Designing a minibinder against the DNA-binding protein HU

The target, HU from Saganbacteria (possibly one domain of the protein): MNKQELCNMISKNTNMSKSKVMGMLDQTFGAISSSLKKGQEVRLVGFGTWKKVKRKARPGRNPQTGKKLTIPARNVVKFSTSQNLFDLIN

The starting design, a 76-residue minibinder: PLSRREATRRVRRLLRRFARTGDRRPLIAAARVLDASPGVDGMAKLEFILAAIAVGDPEARRMVRAQLDEAERRSQ

In silico complex, binder last:
């Protein structure tokens, strides 16, 4: 299922126009992204939690030259499933 | 026009009614509130999206109900 298919389903089920549904979807994902940028968790009870997690700097190598470099510390997003979602798919 | 807080509460109340009964009429009413009040809380918009995809799916409605019950507890 892609974003357009999701939009079509929501529009059909709610009588909202596809244009308004798409705008609301964009606003919703924007709000999730903004919360994560601020370091806030995004928790959906019964589904799961997104959170920003810091990955430590580590040594690495330039694949082109073989020279040592430091892979800098960076943030990644981790999703943890709820028990309800785990149970649903198993 | 409803305040942002009032509109958010109205949307969530309607979504809870949908989640309890499976009746689409409260879901459609919630859509009208959202259309009239674009400043509704982003989490309530996500809850609405989840409810809209749960039409005809009792297990999905149960998950939506759980999310809405959590939101109500936080608002008290």
């Amino acid at each position: 299922m892609n974003k357009q298919e999701l939009c079509n389903m929501i529009s059909k089920n709610t009588n909202m126009s596809k244009s308004k549904v798409m705008g609301m979807l964009d606003q919703t994902f924007g709000a999730i992204s903004s919360s994560l940028k601020k370091g806030q968790e995004v928790r959906l009870v019964g589904f799961g939690t997104w959170k920003k997690v810091k990955r430590k700097a580590r040594p690495g190598r330039n694949p082109q030259t073989g020279k040592k470099l430091t892979i800098p510390a960076r943030n990644v997003v981790k999703f943890s499933t709820s028990q309800n979602l785990f149970d649903l798919i198993n | 026009p409803l305040s942002r807080r009032e509109a958010t509460r109205r949307v969530r109340r309607l979504l809870r009614r949908f989640a309890r009964t499976g009746d689409r009429r409260p879901l459609i009413a919630a859509a009208r509130v959202l259309d009239a009040s674009p400043g509704v809380d982003g989490m309530a918009k996500l809850e609405f999206i989840l409810a809209a995809i749960a039409v005809g799916d009792p297990e999905a409605r149960r998950m939506v109900r759980a999310q809405l019950d959590e939101a109500e507890r936080r608002s008290q």

The site spans a helical part of the target, including Ile10, Asn13, Thr14, Met24 and Thr28, the intervening loop with Met16, and a strand and loop running from Arg43 to Phe47. The binder meets it with its second, third and fourth helices. All structures and changes in binding described here are predictions, with nothing measured. Each mutant is built on, and compared with, the working design, meaning the best one so far.

What happens on changing the binder's leucine 34 to valine and lysine 45 to leucine?

Result: The pair is expected to enhance affinity, and this mutant becomes the working design. Lys45 lay against the target's Met24 and hydrogen-bonded to Gln27; Leu45 packs against both and against Thr28. Val34 meets Met24, which Leu34 only grazed, and the binder's Pro38 gains a backbone hydrogen bond to Gln27. Better nonpolar cover around Met24 plausibly helps, though neither replacement is tested alone.

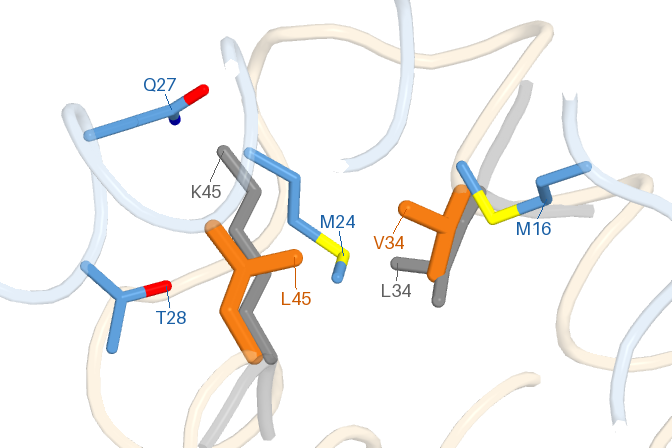
Lysine 45 to leucine and leucine 34 to valine near the target's Met16, Met24, Gln27 and Thr28, with old side chains gray, new ones orange and target residues blue. Dashes in these pictures mark polar contacts in a single prediction; only those that persist from model to model count as bonds in the text.

How does the binder fare with phenylalanine 48 to leucine and valine 55 to alanine?

Result: These replacements are expected to reduce affinity. Phe48 spans the target's Thr14, Met16 and Met24, whereas the smaller Leu48 reaches only Met24. Ala55 keeps the contact that Val55 made with the target's Asn13, so the lost reach of the ring is the likelier cause.

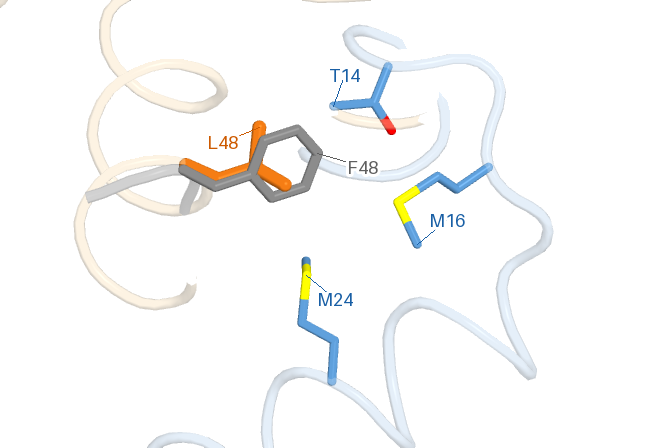
Phenylalanine 48 to leucine, with the target's Thr14, Met16 and Met24.

What follows from leucine 46 to histidine together with valine 55 to isoleucine?

Result: Affinity is expected to fall sharply, and no reliable complex is predicted. In the working design, Leu46 sits against the target's Thr28, Ile32 and Leu44, and Val55 against Asn13. Burying a polar histidine in that largely nonpolar patch could be costly, but there are no new contacts to confirm it.

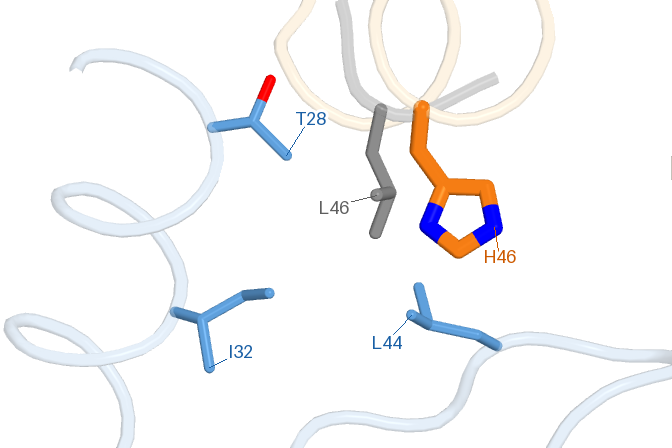
Leucine 46 to histidine, with the target's Thr28, Ile32 and Leu44.

What is the effect of alanine 31 to valine and isoleucine 49 to asparagine?

Result: This mutant is expected to have reduced affinity. Ile49 nestles among the target's Ile10, Met24, Leu25 and Thr28. Asn49 keeps Ile10 and hydrogen-bonds to Thr28 but leaves Met24 and Leu25, probably a poor trade in a greasy pocket. Val31 adds the target's Thr14 to the alanine's contact with Met16, while the binder's Leu27 loses Thr14.

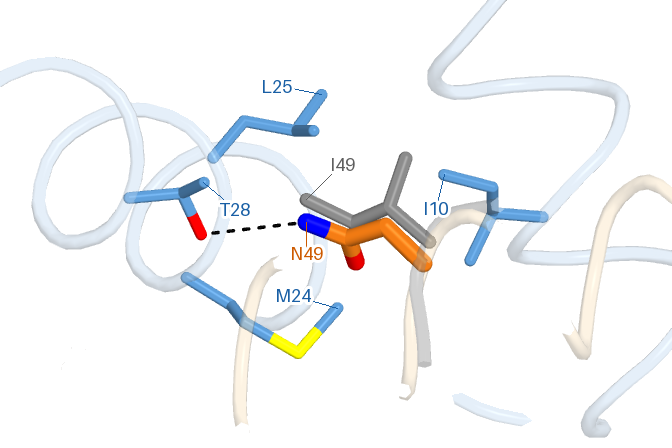
Isoleucine 49 to asparagine, with the target's Ile10, Met24, Leu25 and Thr28.

How do glutamate 59 to glycine and alanine 71 to serine affect binding?

Result: They are expected to enhance affinity, and both enter the working design. Glu59 only brushed the target's Leu88, and Gly59 has no consistent partner. Position 71 makes no lasting contact as either alanine or serine. The contacts do not explain the gain.

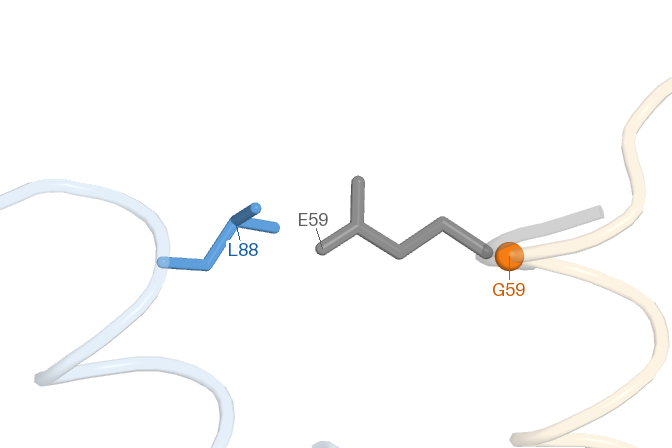
Glutamate 59 to glycine, with the target's Leu88.

What comes of changing arginine 24 to glutamine and alanine 31 to valine?

Result: A reduction in affinity is expected. Arg24 hydrogen-bonds to the backbone of the target's Asn13, which the shorter Gln24 hardly reaches. Val31 touches the target's Thr14 and Met16, as Ala31 now does, but the binder's Leu27 loses Thr14 and its Val34 loses Met24. Both losses also accompanied Val31 earlier, suggesting that the branched side chain nudges its helix away.

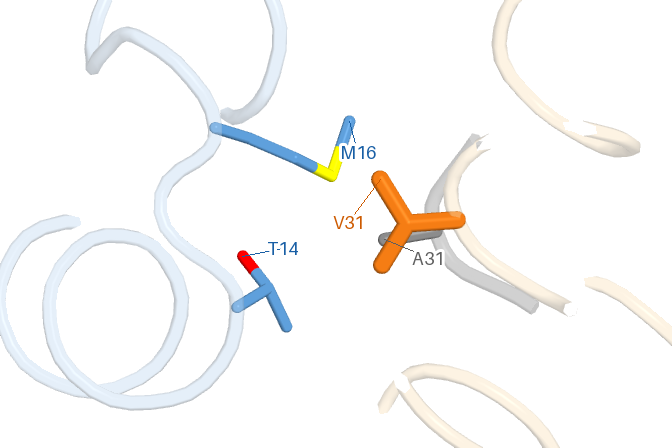
Alanine 31 to valine, with the target's Thr14 and Met16.

What happens with phenylalanine 48 to tryptophan and valine 55 to histidine?

Result: The combination is expected to reduce affinity. Trp48 retains the target's Met16 and Met24 but exchanges Thr14 for Ile10, while His55 stays against Asn13 like the valine. Neighboring contacts shift, with the binder's Leu45 and Ile49 both leaving Met24. Taken with the leucine mutant, this suggests a space sized for phenylalanine, although position 55 changes in both cases.

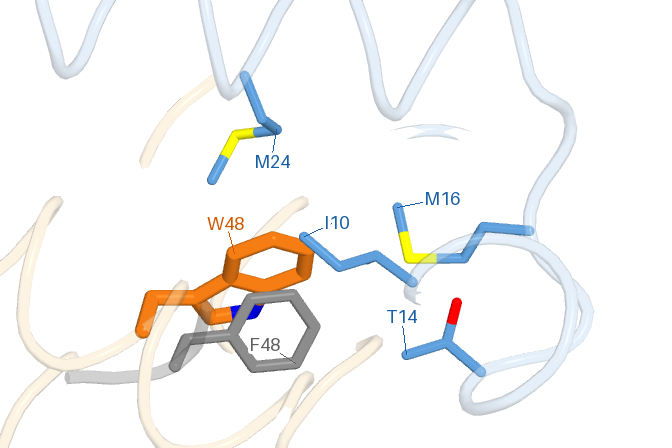
Phenylalanine 48 to tryptophan, with the target's Ile10, Thr14, Met16 and Met24.

How does the design respond to leucine 45 to isoleucine and glutamine 67 to phenylalanine?

Result: A large reduction in affinity is expected. Ile45 keeps the target's Met24 but loses Gln27. Gln67 rested on the target's Leu44 and hydrogen-bonded to the backbone of Val45; Phe67 lies along Leu44, Val45 and Gly46 but cannot make that bond. The extra packing may not repay the loss of a partner for the backbone. The binder's Pro38 also loses its bond to Gln27.

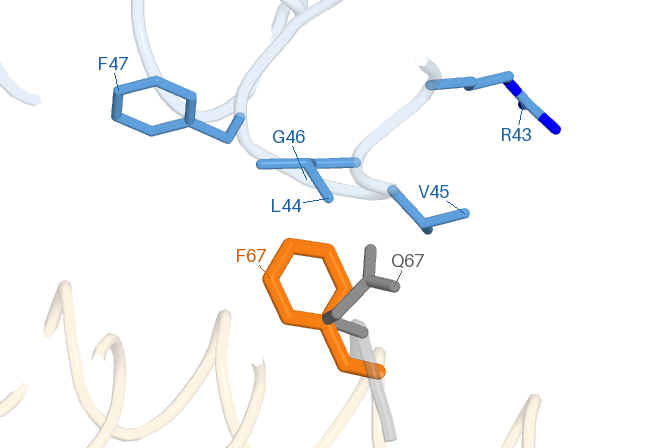
Glutamine 67 to phenylalanine, with the target's stretch from Arg43 to Phe47.

What do alanine 31 to proline and glutamine 67 to histidine do?

Result: Together they are expected to reduce affinity. His67 preserves the glutamine's contact with the target's Leu44 and its bond to the Val45 backbone, adding packing against Val45. Pro31 keeps the target's Met16 but loses Thr14, and the binder's Leu27, Val34 and Pro38 lose contacts too. Proline cannot donate a backbone hydrogen bond within a helix, making local distortion a reasonable suspect.

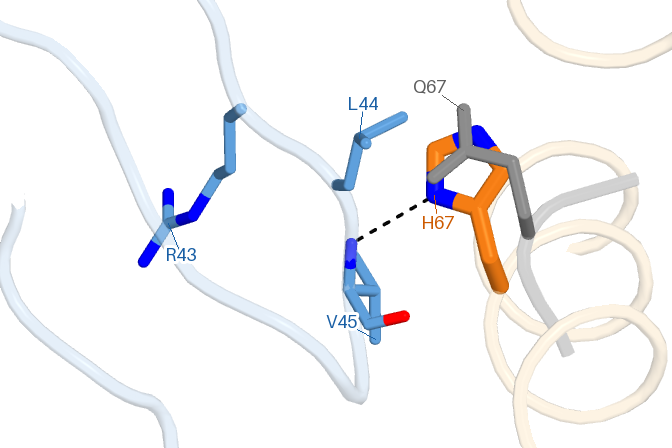
Glutamine 67 to histidine, with the target's Arg43, Leu44 and Val45.

What is the outcome of leucine 50 to glutamine and glutamate 70 to glutamine?

Result: Predicted affinity is essentially unchanged, and the working design stays as it is. Gln50 rests on the target's Leu44 as the leucine did. Gln70 keeps the contact with the target's Val45 and replaces the glutamate's salt bridge to Arg43 with a hydrogen bond and packing. The negative charge appears dispensable here.

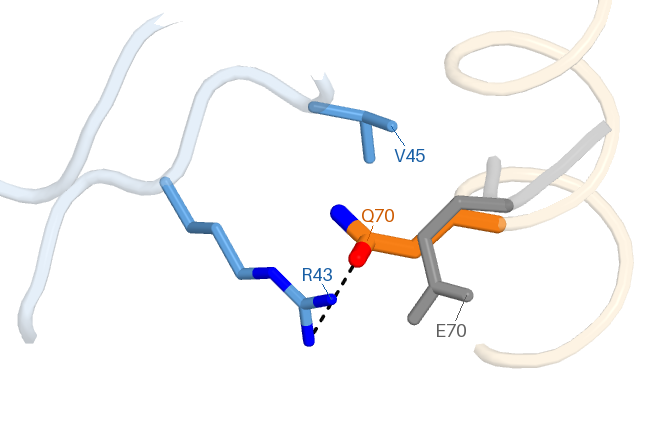
Glutamate 70 to glutamine, with the target's Arg43 and Val45.

How does the binder respond to valine 34 to phenylalanine and alanine 52 to leucine?

Result: The pair is expected to reduce affinity greatly, with no dependable binding arrangement found. Val34 had touched the target's Met24. Ala52 lay against Ile10, close enough to the target for a backbone hydrogen bond with Asn13. Both replacements add bulk, so crowding at either position is plausible.

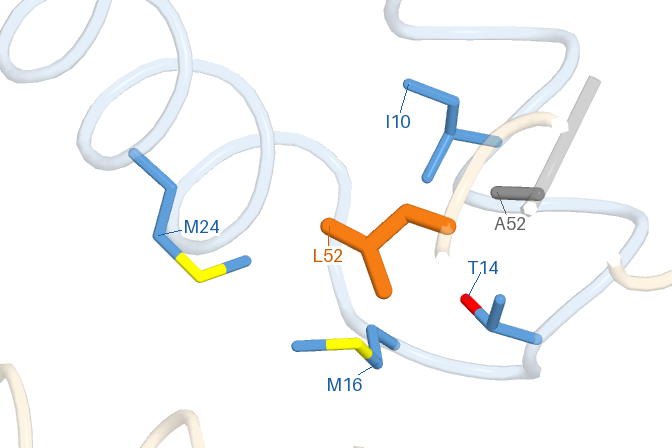
Alanine 52 to leucine, with the target's Ile10, Thr14, Met16 and Met24.

What happens on changing both leucine 27 and leucine 46 to phenylalanine?

Result: Here a steep drop in affinity is expected, and the binder cannot be placed with confidence. Leu27 had rested on the target's Thr14, and Leu46 on Thr28 and Leu44. The rings are still nonpolar but are broader and more rigid, pointing to shape as the problem without showing which position matters more.

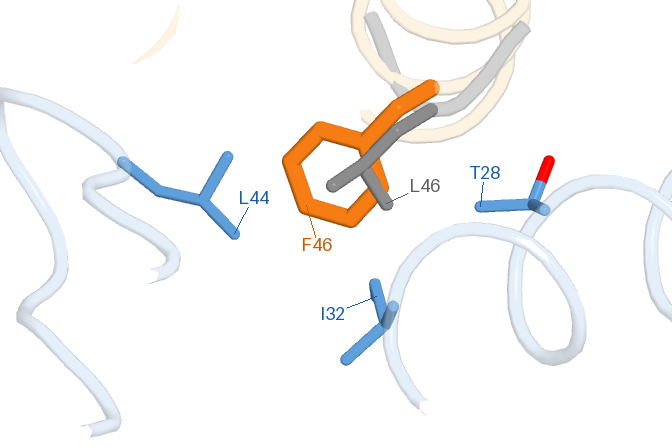
Leucine 46 to phenylalanine, with the target's Thr28, Ile32 and Leu44.

What is the effect of aspartate 35 to tryptophan with leucine 45 to aspartate?

Result: These changes are expected to reduce affinity severely, and the modelled docking becomes uncertain. Tryptophan cannot form the salt bridge that Asp35 made with the target's Lys20. Asp45 puts a short, charged side chain where leucine covered the target's Met24 and Gln27. Either could account for the decline.

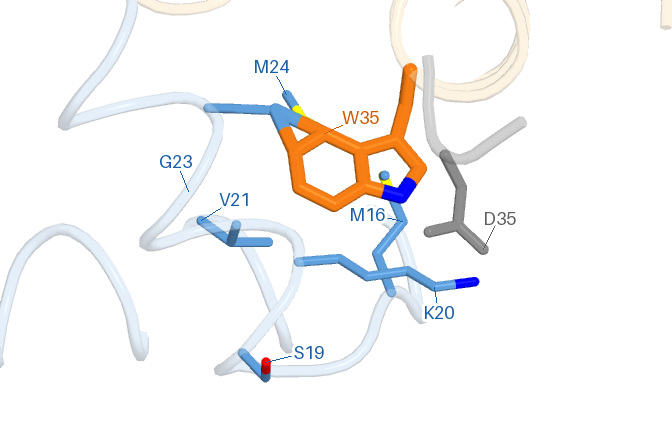
Aspartate 35 to tryptophan, with the target's Met16, Lys20, Met24 and nearby residues.

What follows from isoleucine 28 to methionine and alanine 52 to aspartate?

Result: Much lower affinity is expected, without a trustworthy model of the complex. Ile28 had leaned on the target's Thr14, and Ala52 on Ile10. Aspartate would bring both bulk and charge against that nonpolar side chain. Alongside the Leu52 mutant, this suggests that position 52 needs to stay small, though Met28 may contribute.

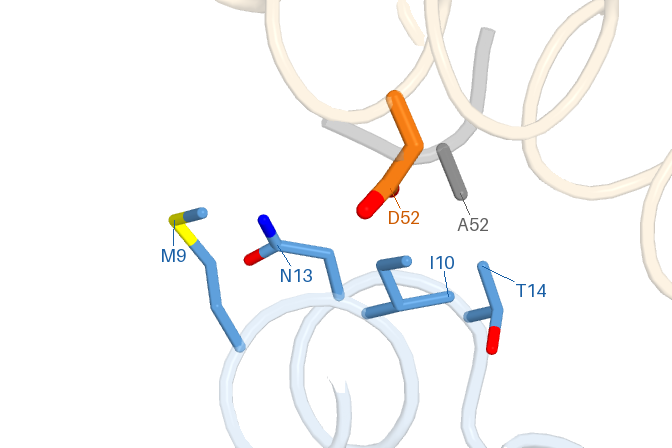
Alanine 52 to aspartate, with the target's Met9, Ile10, Asn13 and Thr14.

How does the design fare with glycine 42 to proline and methionine 63 to glycine?

Result: This pair is expected to enhance affinity and is carried into the working design. Pro42 packs against the target's Ala31, which the glycine scarcely touched. Gly63 only skims the target's Gly46 and Asn84, where the methionine had rested on Gly46. The binder's Leu46 gains the target's Ile32, although Val34 loses Met24 and Pro38 loses Gln27. Proline may steady the start of the third helix, or removing the methionine may let the binder settle differently.

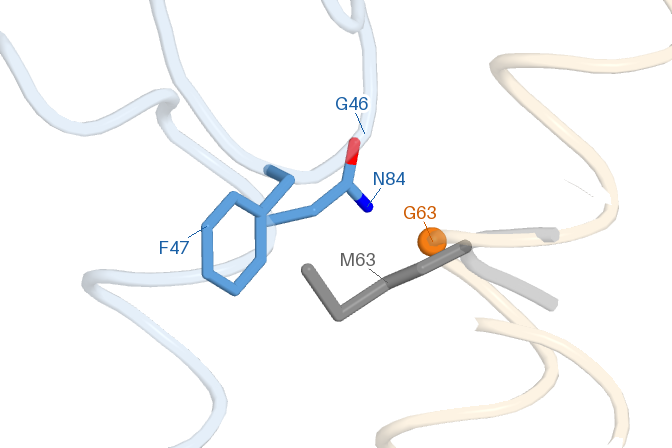
Methionine 63 to glycine, with the target's Gly46, Phe47 and Asn84.

What comes of valine 11 to isoleucine and alanine 60 to leucine?

Result: Affinity is expected to stay about the same, and neither replacement is kept. Position 11, in the first helix, has no regular target contact before or after. Leu60 packs against the target's Leu88, which the alanine only grazed, but this added contact brings no evident benefit.

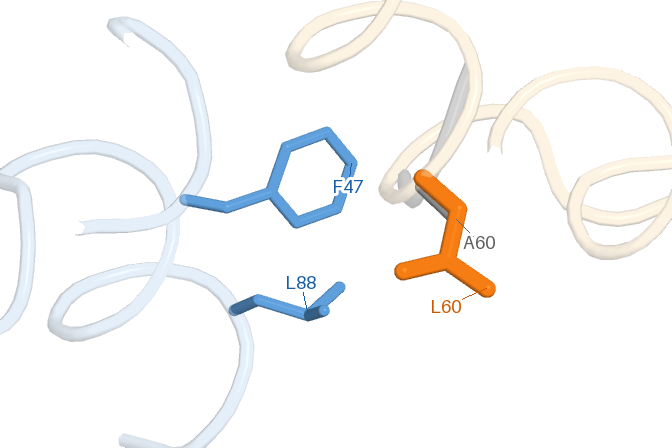
Alanine 60 to leucine, with the target's Phe47 and Leu88.

What happens with aspartate 35 to glutamate and glutamine 67 to tryptophan?

Result: The replacements are expected to reduce affinity substantially. Glu35 keeps the negative charge but lies against the target's Met16, giving up the salt bridge to Lys20. Trp67 rests on the target's Gly46, losing both Leu44 and the bond to the Val45 backbone. Each thus removes a polar link, which probably contributes to the loss.

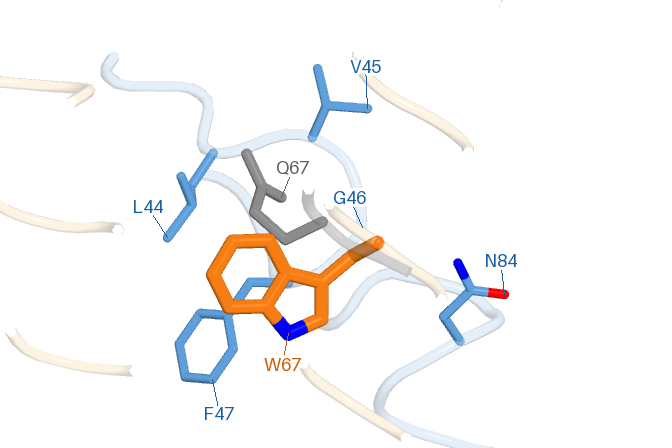
Glutamine 67 to tryptophan, with the target's Leu44 to Phe47 and Asn84, and the old binder overlaid on the new pose.

How does glutamine 67 to tryptophan behave when paired with glutamate 70 to valine?

Result: Again the expected reduction in affinity is large. Val70 keeps the glutamate's contact with the target's Val45, while Trp67 once more trades Leu44 and the backbone bond for Gly46. In both tryptophan mutants, the binder's Ala31 loses the target's Thr14 and its Leu46 loses Ile32. The repetition implicates the large ring, which may displace the binder.

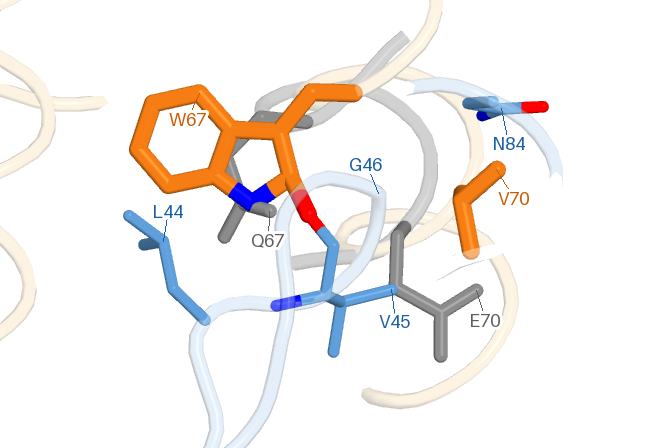
Glutamine 67 to tryptophan and glutamate 70 to valine, with the target's Leu44, Val45, Gly46 and Asn84, and the old binder overlaid on the new pose.

What is the effect of methionine 43 to histidine and leucine 46 to phenylalanine?

Result: This mutant is expected to reduce affinity. His43 packs against the target's Leu44 and Val45 and bonds to the Val45 backbone, where the methionine had only glancing contacts. Phe46 keeps the target's Thr28 and Leu44, loses Ile32, and reaches Phe29, Phe47 and Trp50. However, the binder's Leu50 and Gln67 both lose Leu44. A ring can therefore fit at position 46 in this setting, but the new contacts seem to come at its neighbors' expense.

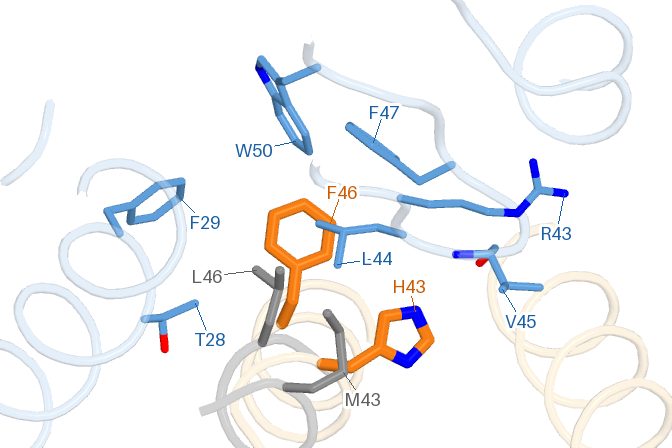
Leucine 46 to phenylalanine and methionine 43 to histidine, with the target's Thr28, Phe29, Leu44, Val45, Phe47 and Trp50.

The best design overall carries Val34, Pro42, Leu45, Gly59, Gly63 and Ser71. It is expected to have much higher affinity than the starting design, and its interface is predicted with confidence.

Its sequence: PLSRREATRRVRRLLRRFARTGDRRPLIAAARVVDASPGVDPMALLEFILAAIAVGDPGARRGVRAQLDESERRSQ

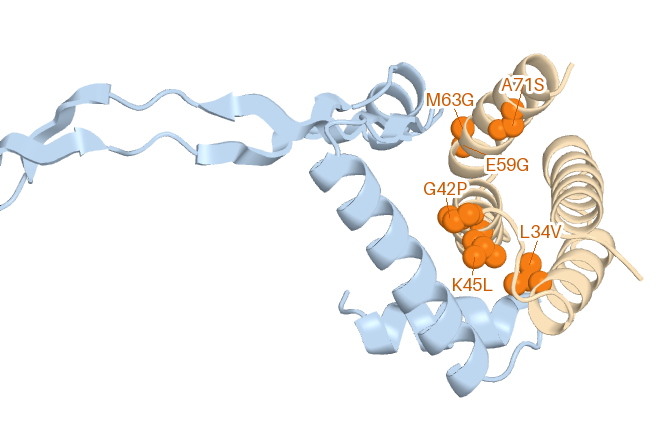
The whole final complex, with the target pale blue, the binder pale orange and the side chains that differ from the start as orange spheres.

Because replacements come in pairs, the preferences at single positions are inferences. The predictions favor a closely fitted nonpolar face on the binder's third helix. Leu45 covers the target's Met24 and Gln27; Leu46 meets Thr28, Ile32 and Leu44; Phe48 spans Thr14, Met16 and Met24; and Ile49 sits among Ile10, Met24, Leu25 and Thr28. They also favor small alanines at binder positions 31 and 52, with the binder's Leu27 and Ile28 resting on the target's Thr14.

Around this core, the predictions favor keeping the binder's Arg24 for the target's Asn13 backbone, Asp35 for Lys20, and Gln67 for the Val45 backbone. Pro42 with Gly63, and Gly59 with Ser71, are favored as pairs, while binder positions 11, 50, 60 and 70 appear to allow some variation. They disfavor polar or charged side chains in the core, extra bulk at positions 31 and 52, proline at 31, a different size at 48, and large nonpolar rings at 46 or 67, even where these reach more of the target.